# A helical minibinder on the aromatic face of a cold-shock protein

A lone tryptophan marked the binding site on this target, a cold-shock DNA-binding family protein from Hyphomicrobiales. It lay on a sheet of strands beside several phenylalanines, the kind of aromatic surface with which this family holds single-stranded nucleic acids. All structures and binding effects described here were computed, not measured, and may be mistaken.

Target sequence: MNFFCVTITRNVRVCALEKNMTTGTVKWFNGQKGFGFIQPDDGGNDVFVHVSAVERAGLAGLAEGQKVNFELKTDKMRGKVSAENLSLA

Starting binder, 80 residues: DEEDDTDSIFRKFLRILNKMLRKVEGGDADRDELENMRNNVDNIREAVEENSKPGDPLAEEVKSKAELLEEKIDEAMKKS

Predicted complex (target, then binder):
Amino acid sequence: MNFFCVTITRNVRVCALEKNMTTGTVKWFNGQKGFGFIQPDDGGNDVFVHVSAVERAGLAGLAEGQKVNFELKTDKMRGKVSAENLSLA
Amino acid sequence: DEEDDTDSIFRKFLRILNKMLRKVEGGDADRDELENMRNNVDNIREAVEENSKPGDPLAEEVKSKAELLEEKIDEAMKKS
Repeated sequence: MNFFCVTITRNVRVCALEKNMTTGTVKWFNGQKGFGFIQPDDGGNDVFVHVSAVERAGLAGLAEGQKVNFELKTDKMRGKVSAENLSLA
Repeated sequence: DEEDDTDSIFRKFLRILNKMLRKVEGGDADRDELENMRNNVDNIREAVEENSKPGDPLAEEVKSKAELLEEKIDEAMKKS
């Protein structure tokens, strides 16, 4: 991907864009309550996922054991950090 | 149905909170992990508030554990 970043001093901006994606496995997801948790493949702490992020990704829901890519980002509507930019891995 | 589902969810929250608490108390969490734990606490608190009835003993247990964990995270971050 060709991203044009003006005023690069070393690697600050480029690294920030490339480091947000993580692969994980859906630990559980409850579509009625609208949330769940993803276990990152790297063994880090479980990550909360809200149904709004699932809907933004164009997904109907998540299944236990499903591999997904995601980023930790602030959900603008909720003001809380959770999994965003989901895609099936 | 809904009540059973809610109890199941709150018990899952307790398991997650207890796991994080053990890690913080064991001294194994670095600053990035502590920040992620705080994010989890914030999200769990919101989910409990949105899905609990007043006076629900299980919801109160989850909130109490979340509060304890937040205190431990704050302590750990001051040492970091």

Two binder helices covered the site. Helix 1 laid I9, K12, F13 and I16 across the target's W28, F35 and F37. Helix 2 shared that patch, reached the target's F48 and V81, and met a polar rim that included N45, D46, R78 and K80. Each step altered the template, meaning the best design up to that point, so every change refers to a binder residue.

## Helix 2 at the basic rim, helix 1 at F37

Step 1 made the change N39S in helix 2, where the asparagine had rested against the target's V81. Computed binding went down sharply. The serine touched target K80 and V81 and hydrogen bonded to the V81 backbone, but binder N43 lost its hydrogen bonds to that backbone and to R78. New contacts elsewhere, including a salt bridge from binder E46 to target K80, apparently did not make up for disturbing N43.

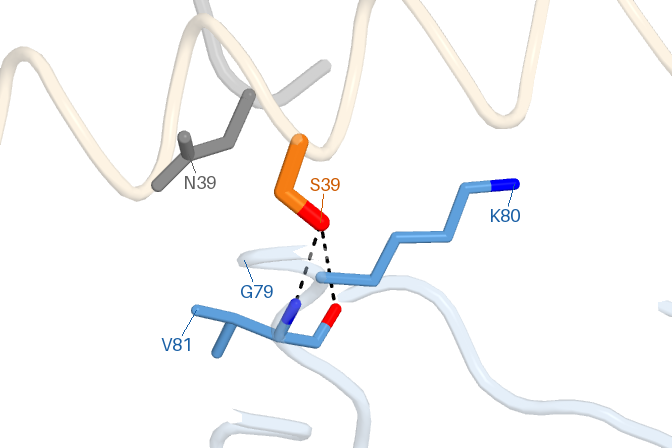
N39S beside target G79, K80 and V81, with the old side chain in gray, the new one in orange and target residues in blue. Here and below, any dashes link polar atoms that lie close in one sampled model; the description keeps to bonds found in a majority of the models.

Step 2 combined I16L with E46D. I16 had touched the target's F37, while E46 had formed a salt bridge with its R78 and leaned on K80. The pair came out behind in the prediction. The leucine still met F37, and the aspartate paired with K80 instead of R78. The shorter acid may have been unable to reach the arginine, though this step alone could not separate the changes.

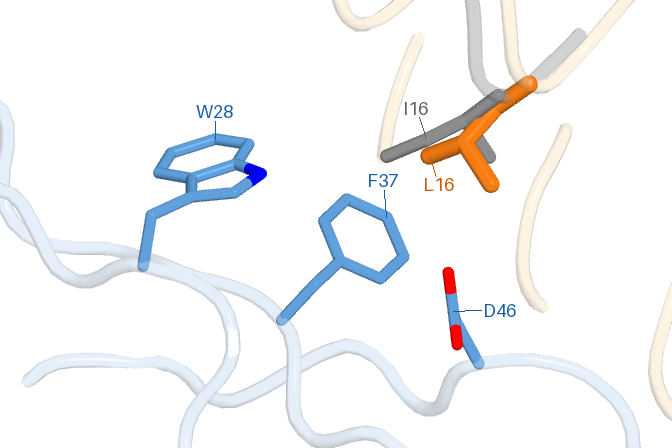
I16L with target W28, F37 and D46.

## The start of helix 1

Step 3 introduced D5E and S8R. D5 had hydrogen bonded to the target's N30, and S8 had made no lasting contact. The modelled interface improved, and both changes entered the template. The glutamate kept the bond to N30, while the arginine found no stable partner on the target, so the contacts did not explain the gain. Both new residues favor helices more than those they replaced and may have steadied this end of helix 1, but neither could be credited alone.

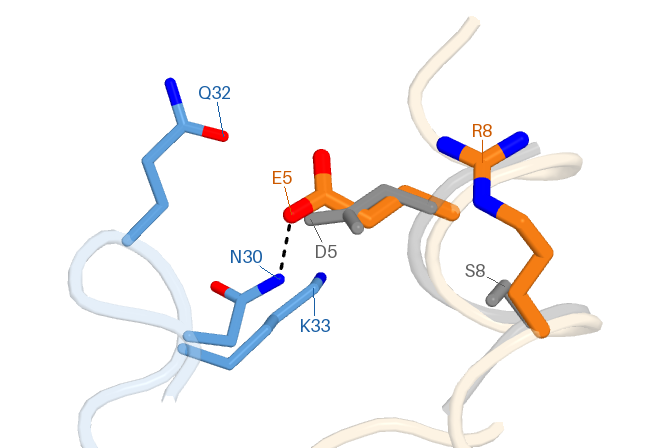
D5E and S8R with target N30, Q32 and K33.

## Helix 2 beside V81

Step 4 tried N39S on the new template, again replacing the asparagine that lay against target V81. The predicted effect was strongly negative. As before, the serine reached K80 and bonded to the V81 backbone. Binder N43 kept its own backbone bond this time, but it again lost target R78, and binder E46 again traded its packing against K80 for a salt bridge. These shared rearrangements were the likelier source of the penalty.

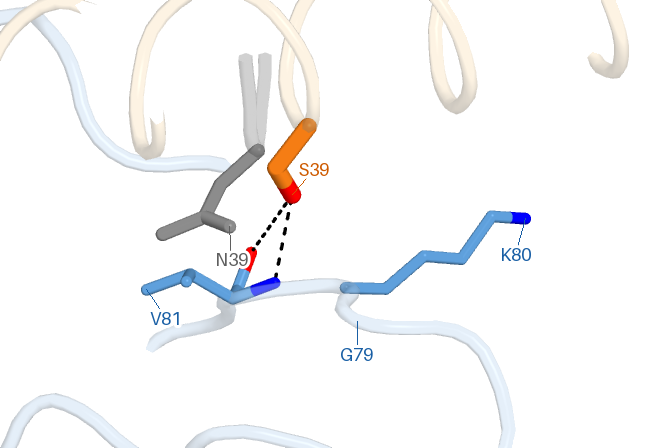
N39S and the target segment G79, K80 and V81.

## Along helix 1, around W28 and its neighbors

In step 5, K12V replaced a lysine that had lain against the target's W28. The change was predicted to weaken binding greatly. Valine still touched the tryptophan, so no lost partner accounted for the result. A lysine can stretch its carbon chain over an indole ring and bring a positive charge near the ring face. Short, branched valine can do neither and also suits helices less well, any of which could have mattered.

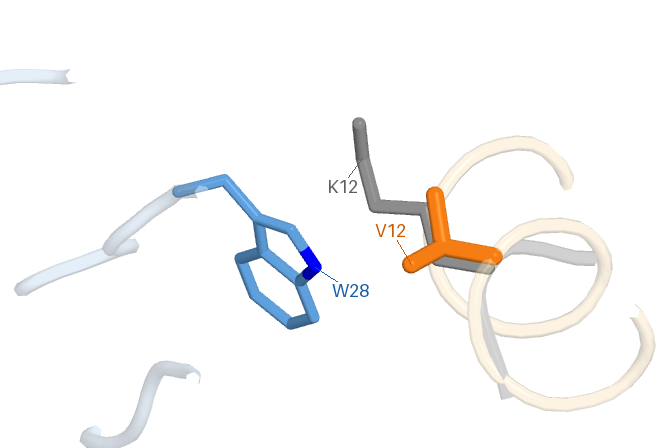
K12V next to target W28.

Step 6 made the change K19R, at a lysine that sat near the like charge of target K27. Computed binding stayed about level, and the template kept its lysine. The arginine added a salt bridge to target D46 but remained near K27, and binder N43 slipped off target K80. The gain and the loss may have cancelled.

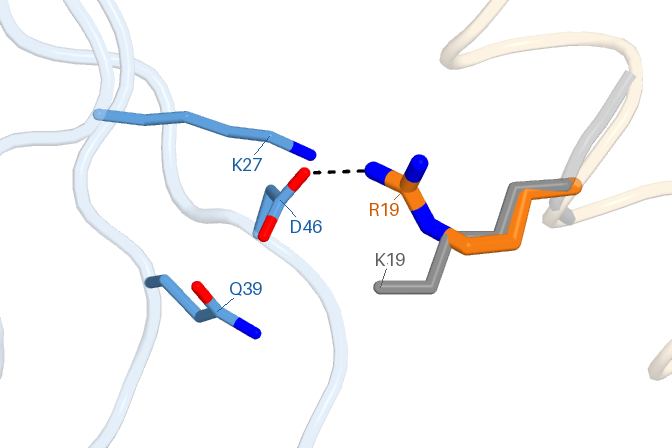
K19R among target K27, Q39 and D46.

One turn further along, step 7 tested K23R, where the lysine had only grazed the target's N45. The predicted effect was neutral, and the change was not kept. The arginine made no persistent contact, suggesting that this position contributed little directly to the interface.

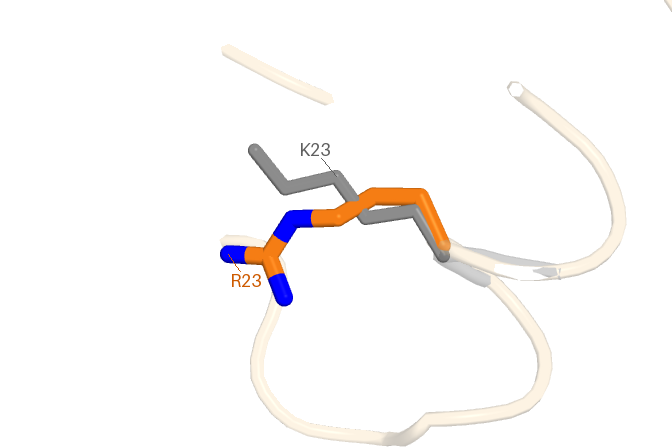
K23R, with the old binder laid onto the new pose and no target residue near enough to draw.

Step 8 brought in I9M. In the current template, the isoleucine nestled among the target's N30, K33 and F35. The modelled interface deteriorated. Methionine retained K33 and F35 and exchanged N30 for W28. Its flexible chain probably filled this space less snugly than the compact isoleucine, or cost more to hold still.

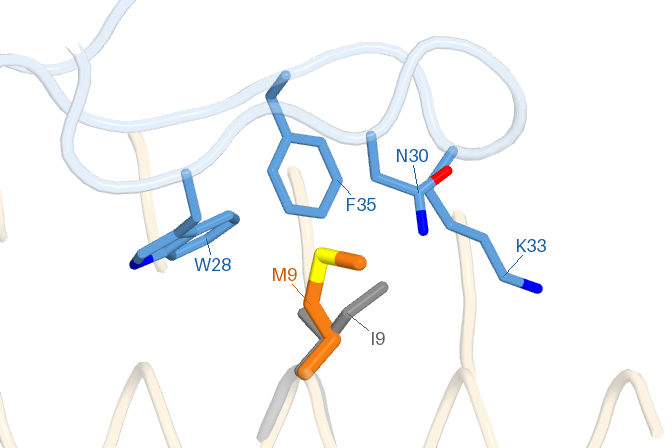
I9M surrounded by target W28, N30, K33 and F35.

## The D46 backbone and the phenylalanines

Step 9 paired K23D with N40D. K23 had been at the fringe of target N45, and N40 in helix 2 had hydrogen bonded to the backbone of target D46. This design came out far behind in the prediction. It could not be placed reliably on the target, so its new contacts were unknown. Aspartate lacks the hydrogen bond donor of asparagine and would bring a negative charge close to D46. That made N40D a plausible cause, although the acid at position 23 could also have contributed.

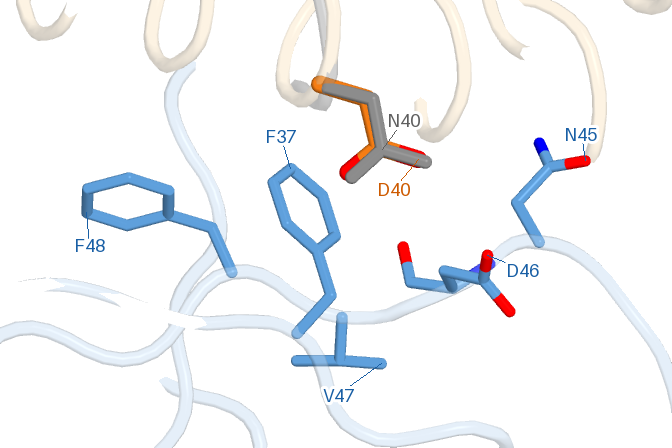
N40D with target F37, N45, D46, V47 and F48.

Step 10 joined I9M to K79A, replacing the isoleucine against target N30, K33 and F35 along with a loop lysine that had no regular partner. Computed binding went down. The methionine touched only K33 and F35, and the alanine did not engage the target. Since I9M alone had fared similarly, it was probably enough to explain the decline.

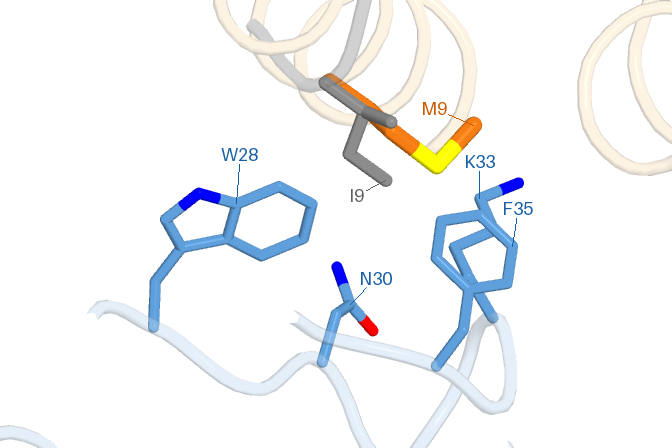
I9M shown against target W28, N30, K33 and F35.

Step 11 changed helix 2 with N36H and N43I. N36 had merely brushed the target's N45 and L72. N43 had rested on its F48 and K80 while hydrogen bonding to R78 and the V81 backbone. Together the changes were predicted to weaken binding severely.

The histidine met N45 and bonded to the target's D46 backbone, but the isoleucine kept only F48. Despite some gains elsewhere, binder F13 and I44 both lost target F37, and binder T6 lost its bond to K33. Removing the amide at position 43 may have let the helices shift on the aromatic patch, though a role for the histidine could not be excluded.

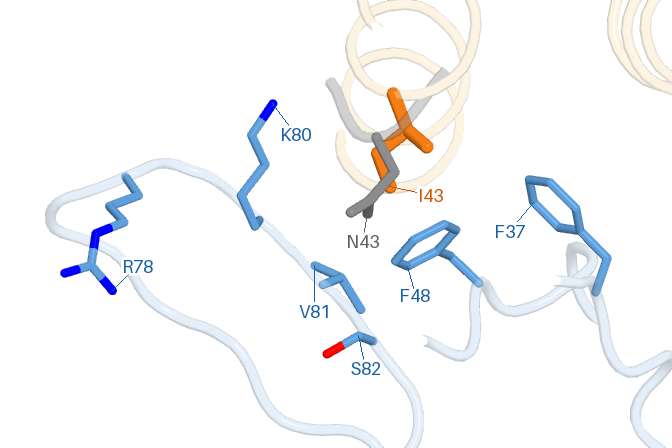
N43I with target F37, F48, R78, K80, V81 and S82.

Step 12 combined I9M, at the contact with target N30, K33 and F35, and K19R, near target K27. The modelled interface deteriorated markedly. The methionine again held just K33 and F35, while the arginine stayed close to K27 without the D46 salt bridge of step 6. Uncompensated repulsion might have added to the cost of the methionine, but the contacts did not clearly explain so large a drop.

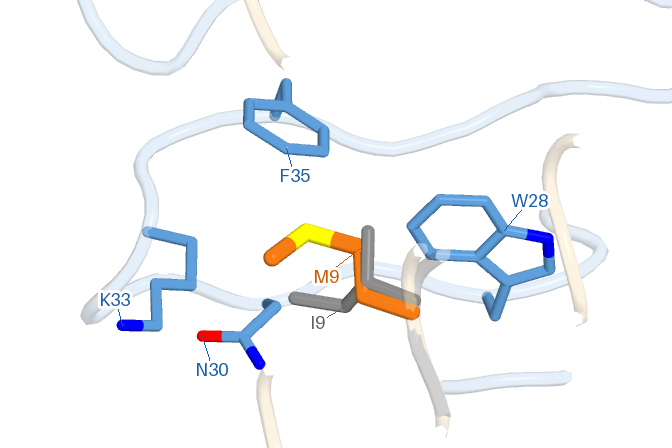
I9M in the neighborhood of target W28, N30, K33 and F35.

Step 13 made the changes F13M and M20F in helix 1. F13 had spanned the target's W28, F35 and F37, whereas M20 had no settled contact. The predicted effect was negative. The new methionine reached only F35, and the new phenylalanine met target N45. Binder I9 shifted toward W28, and binder N40 and N51 gained hydrogen bonds to the target backbone. Poorer coverage of the aromatic patch seemed the likeliest cost, although neither change was tested alone.

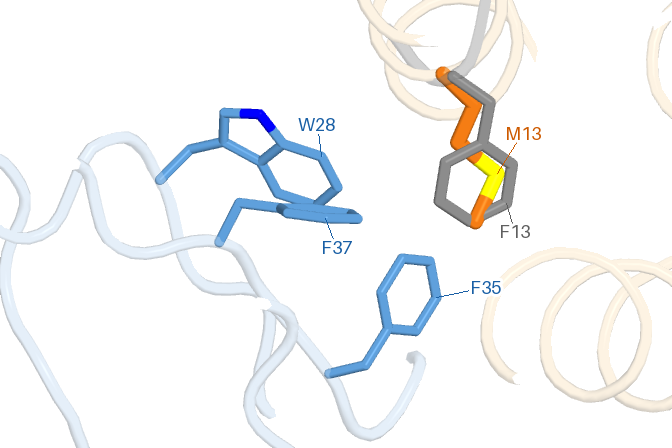
F13M facing target W28, F35 and F37.

## Side chains facing V81 and F37

Step 14 used N39D to put an acid in place of the amide beside target V81. It came out behind in the prediction. The aspartate still touched V81, and the contacts offered no explanation. Because the two side chains are nearly the same shape, the penalty may have come from holding a charge against a nonpolar surface, partly away from water.

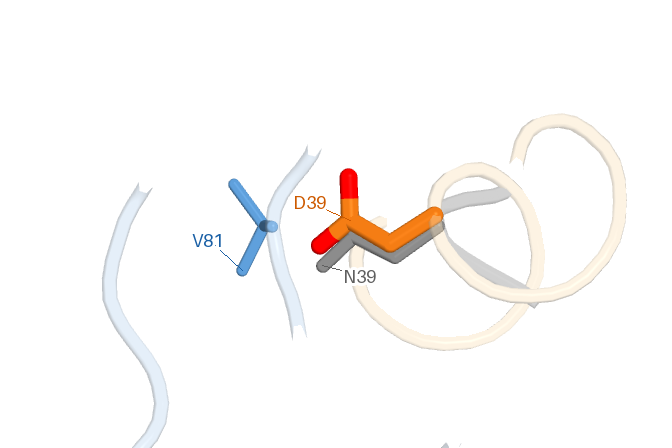
N39D beside target V81.

Step 15 coupled K23A with N39F, altering the faint contact with target N45 and the packing against V81. Computed binding was essentially unchanged, and the template stayed as it was. The alanine had no steady partner, the phenylalanine covered target L72 as well as V81, and binder N43 lost its packing with K80. Position 39 thus appeared to accept a large, uncharged side chain more readily than a small or acidic one, at least alongside K23A.

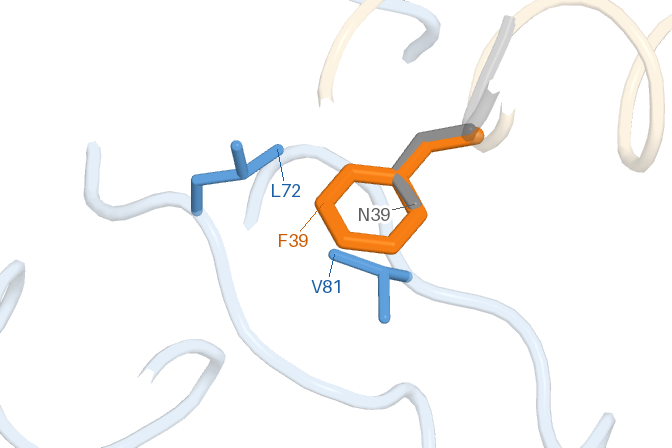
N39F with target L72 and V81.

Step 16 tested I16L by itself, at the helix 1 contact with target F37. The design came out about even in the prediction and was not carried forward. Leucine kept F37 and also touched target D46, while binder I9 picked up W28. Either aliphatic side chain seemed adequate here, which pointed to E46D as the likely liability in step 2.

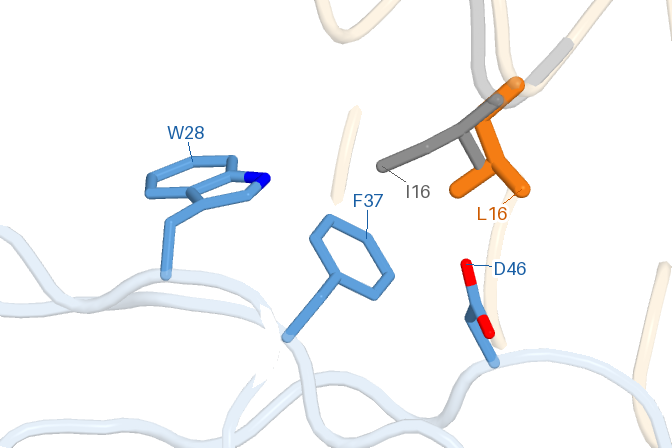
I16L alongside target W28, F37 and D46.

## Helix 2 across F48 and the flanking loops

Step 17 introduced N43Y, replacing the asparagine that touched target F48 and K80 and bonded to R78 and the V81 backbone. Computed binding fell steeply, and no trustworthy arrangement of the complex emerged. Tyrosine was probably too bulky for the space and unable to reproduce the amide's hydrogen bonds. Together with step 11, this suggested that the position needed a compact polar group that could both donate and accept.

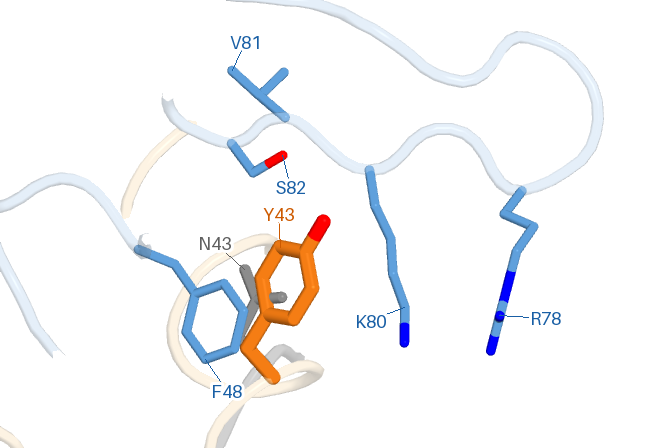
N43Y with target F48, R78, K80, V81 and S82.

Step 18 placed E33H and N51V toward opposite ends of helix 2. E33 had made a backbone hydrogen bond with target N45, and N51 had skimmed the target's K33 and F35. The predicted effect was negligible, and neither change was retained. Histidine preserved the backbone bond, which presumably depended little on the side chain. Valine settled against K33 and F35, but binder T6 lost its hydrogen bond to K33, perhaps offsetting the added packing.

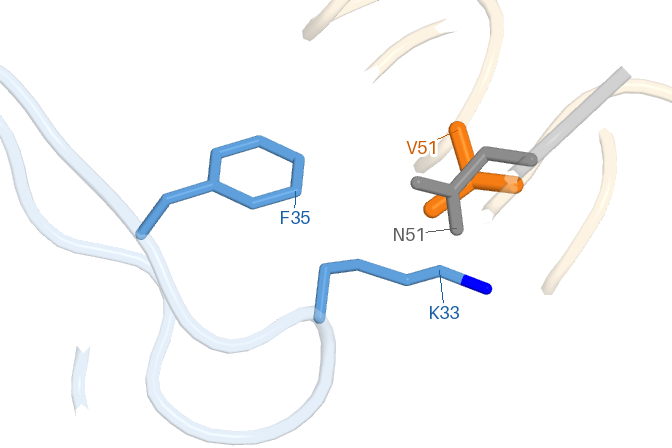
N51V near target K33 and F35.

## The center of the aromatic patch

Step 19 made the change F13L, where the phenylalanine had lain across the target's W28, F35 and F37. It was predicted to strengthen binding, and the design became the template. Leucine kept contact with all of those rings, unlike the methionine of step 13. Binder I9 left K33 and, along with I16, gained W28, while binder N51 bonded to the target's K33 backbone. A smaller, branched side chain may have let the helix settle closer while still spanning the patch.

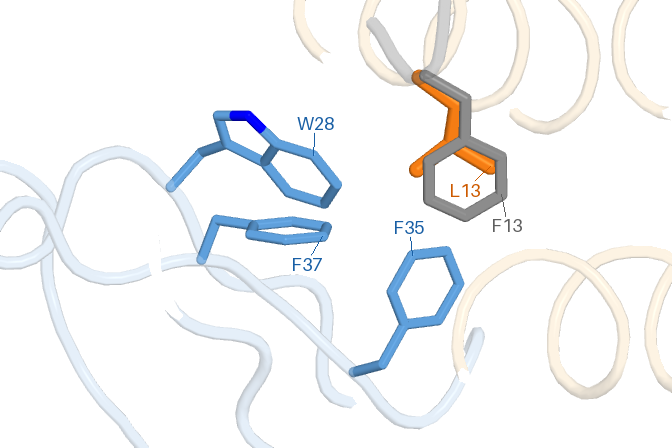
F13L against target W28, F35 and F37.

## The whole interface

The best design in the prediction carried D5E, S8R and F13L. It came out ahead of the starting binder, and its interface was modelled with confidence.

Final sequence: DEEDETDRIFRKLLRILNKMLRKVEGGDADRDELENMRNNVDNIREAVEENSKPGDPLAEEVKSKAELLEEKIDEAMKKS

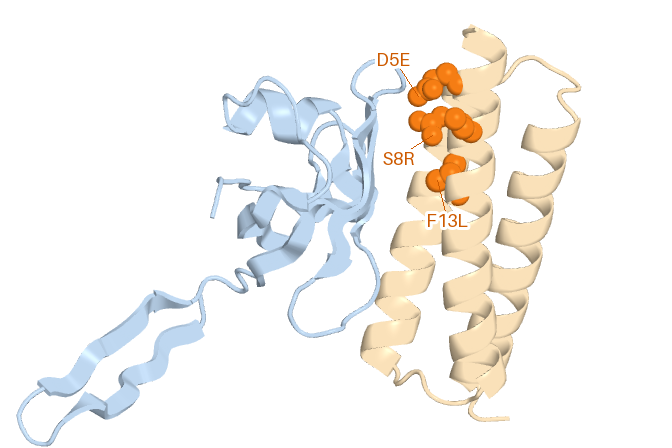
The final complex, with the target in pale blue, the binder in pale orange and the side chains that differ from the start as orange spheres.

On helix 1, the predictions favored a closely fitted aliphatic surface over the target's W28, F35 and F37. That meant isoleucine at binder position 9, leucine at 13 and either of the two at 16, with the long lysine at 12 lying against the tryptophan. Glutamate at 5 and arginine at 8 were favored as a pair.

On helix 2, the predictions favored preserving the polar contacts around I44 and A47, which sat on the target's phenylalanines. Binder N43 appeared central, linking target R78 to the V81 backbone. Evidence from paired changes also supported asparagine at 40 for the target's D46 backbone and a full-length glutamate at 46 for R78. Binder positions 19, 23, 33 and 51 tolerated some substitutions without a predicted gain.

The changes to avoid, as far as computed binding showed, were methionine at 9, valine at 12, serine or aspartate at 39, and bulky or nonpolar replacements at 43. Methionine at 13 and acids at 23 and 40 were also disfavored in the combinations tried. Overall, the predictions favored a binder that kept the aromatic patch covered and the hydrogen bonds along its rim intact.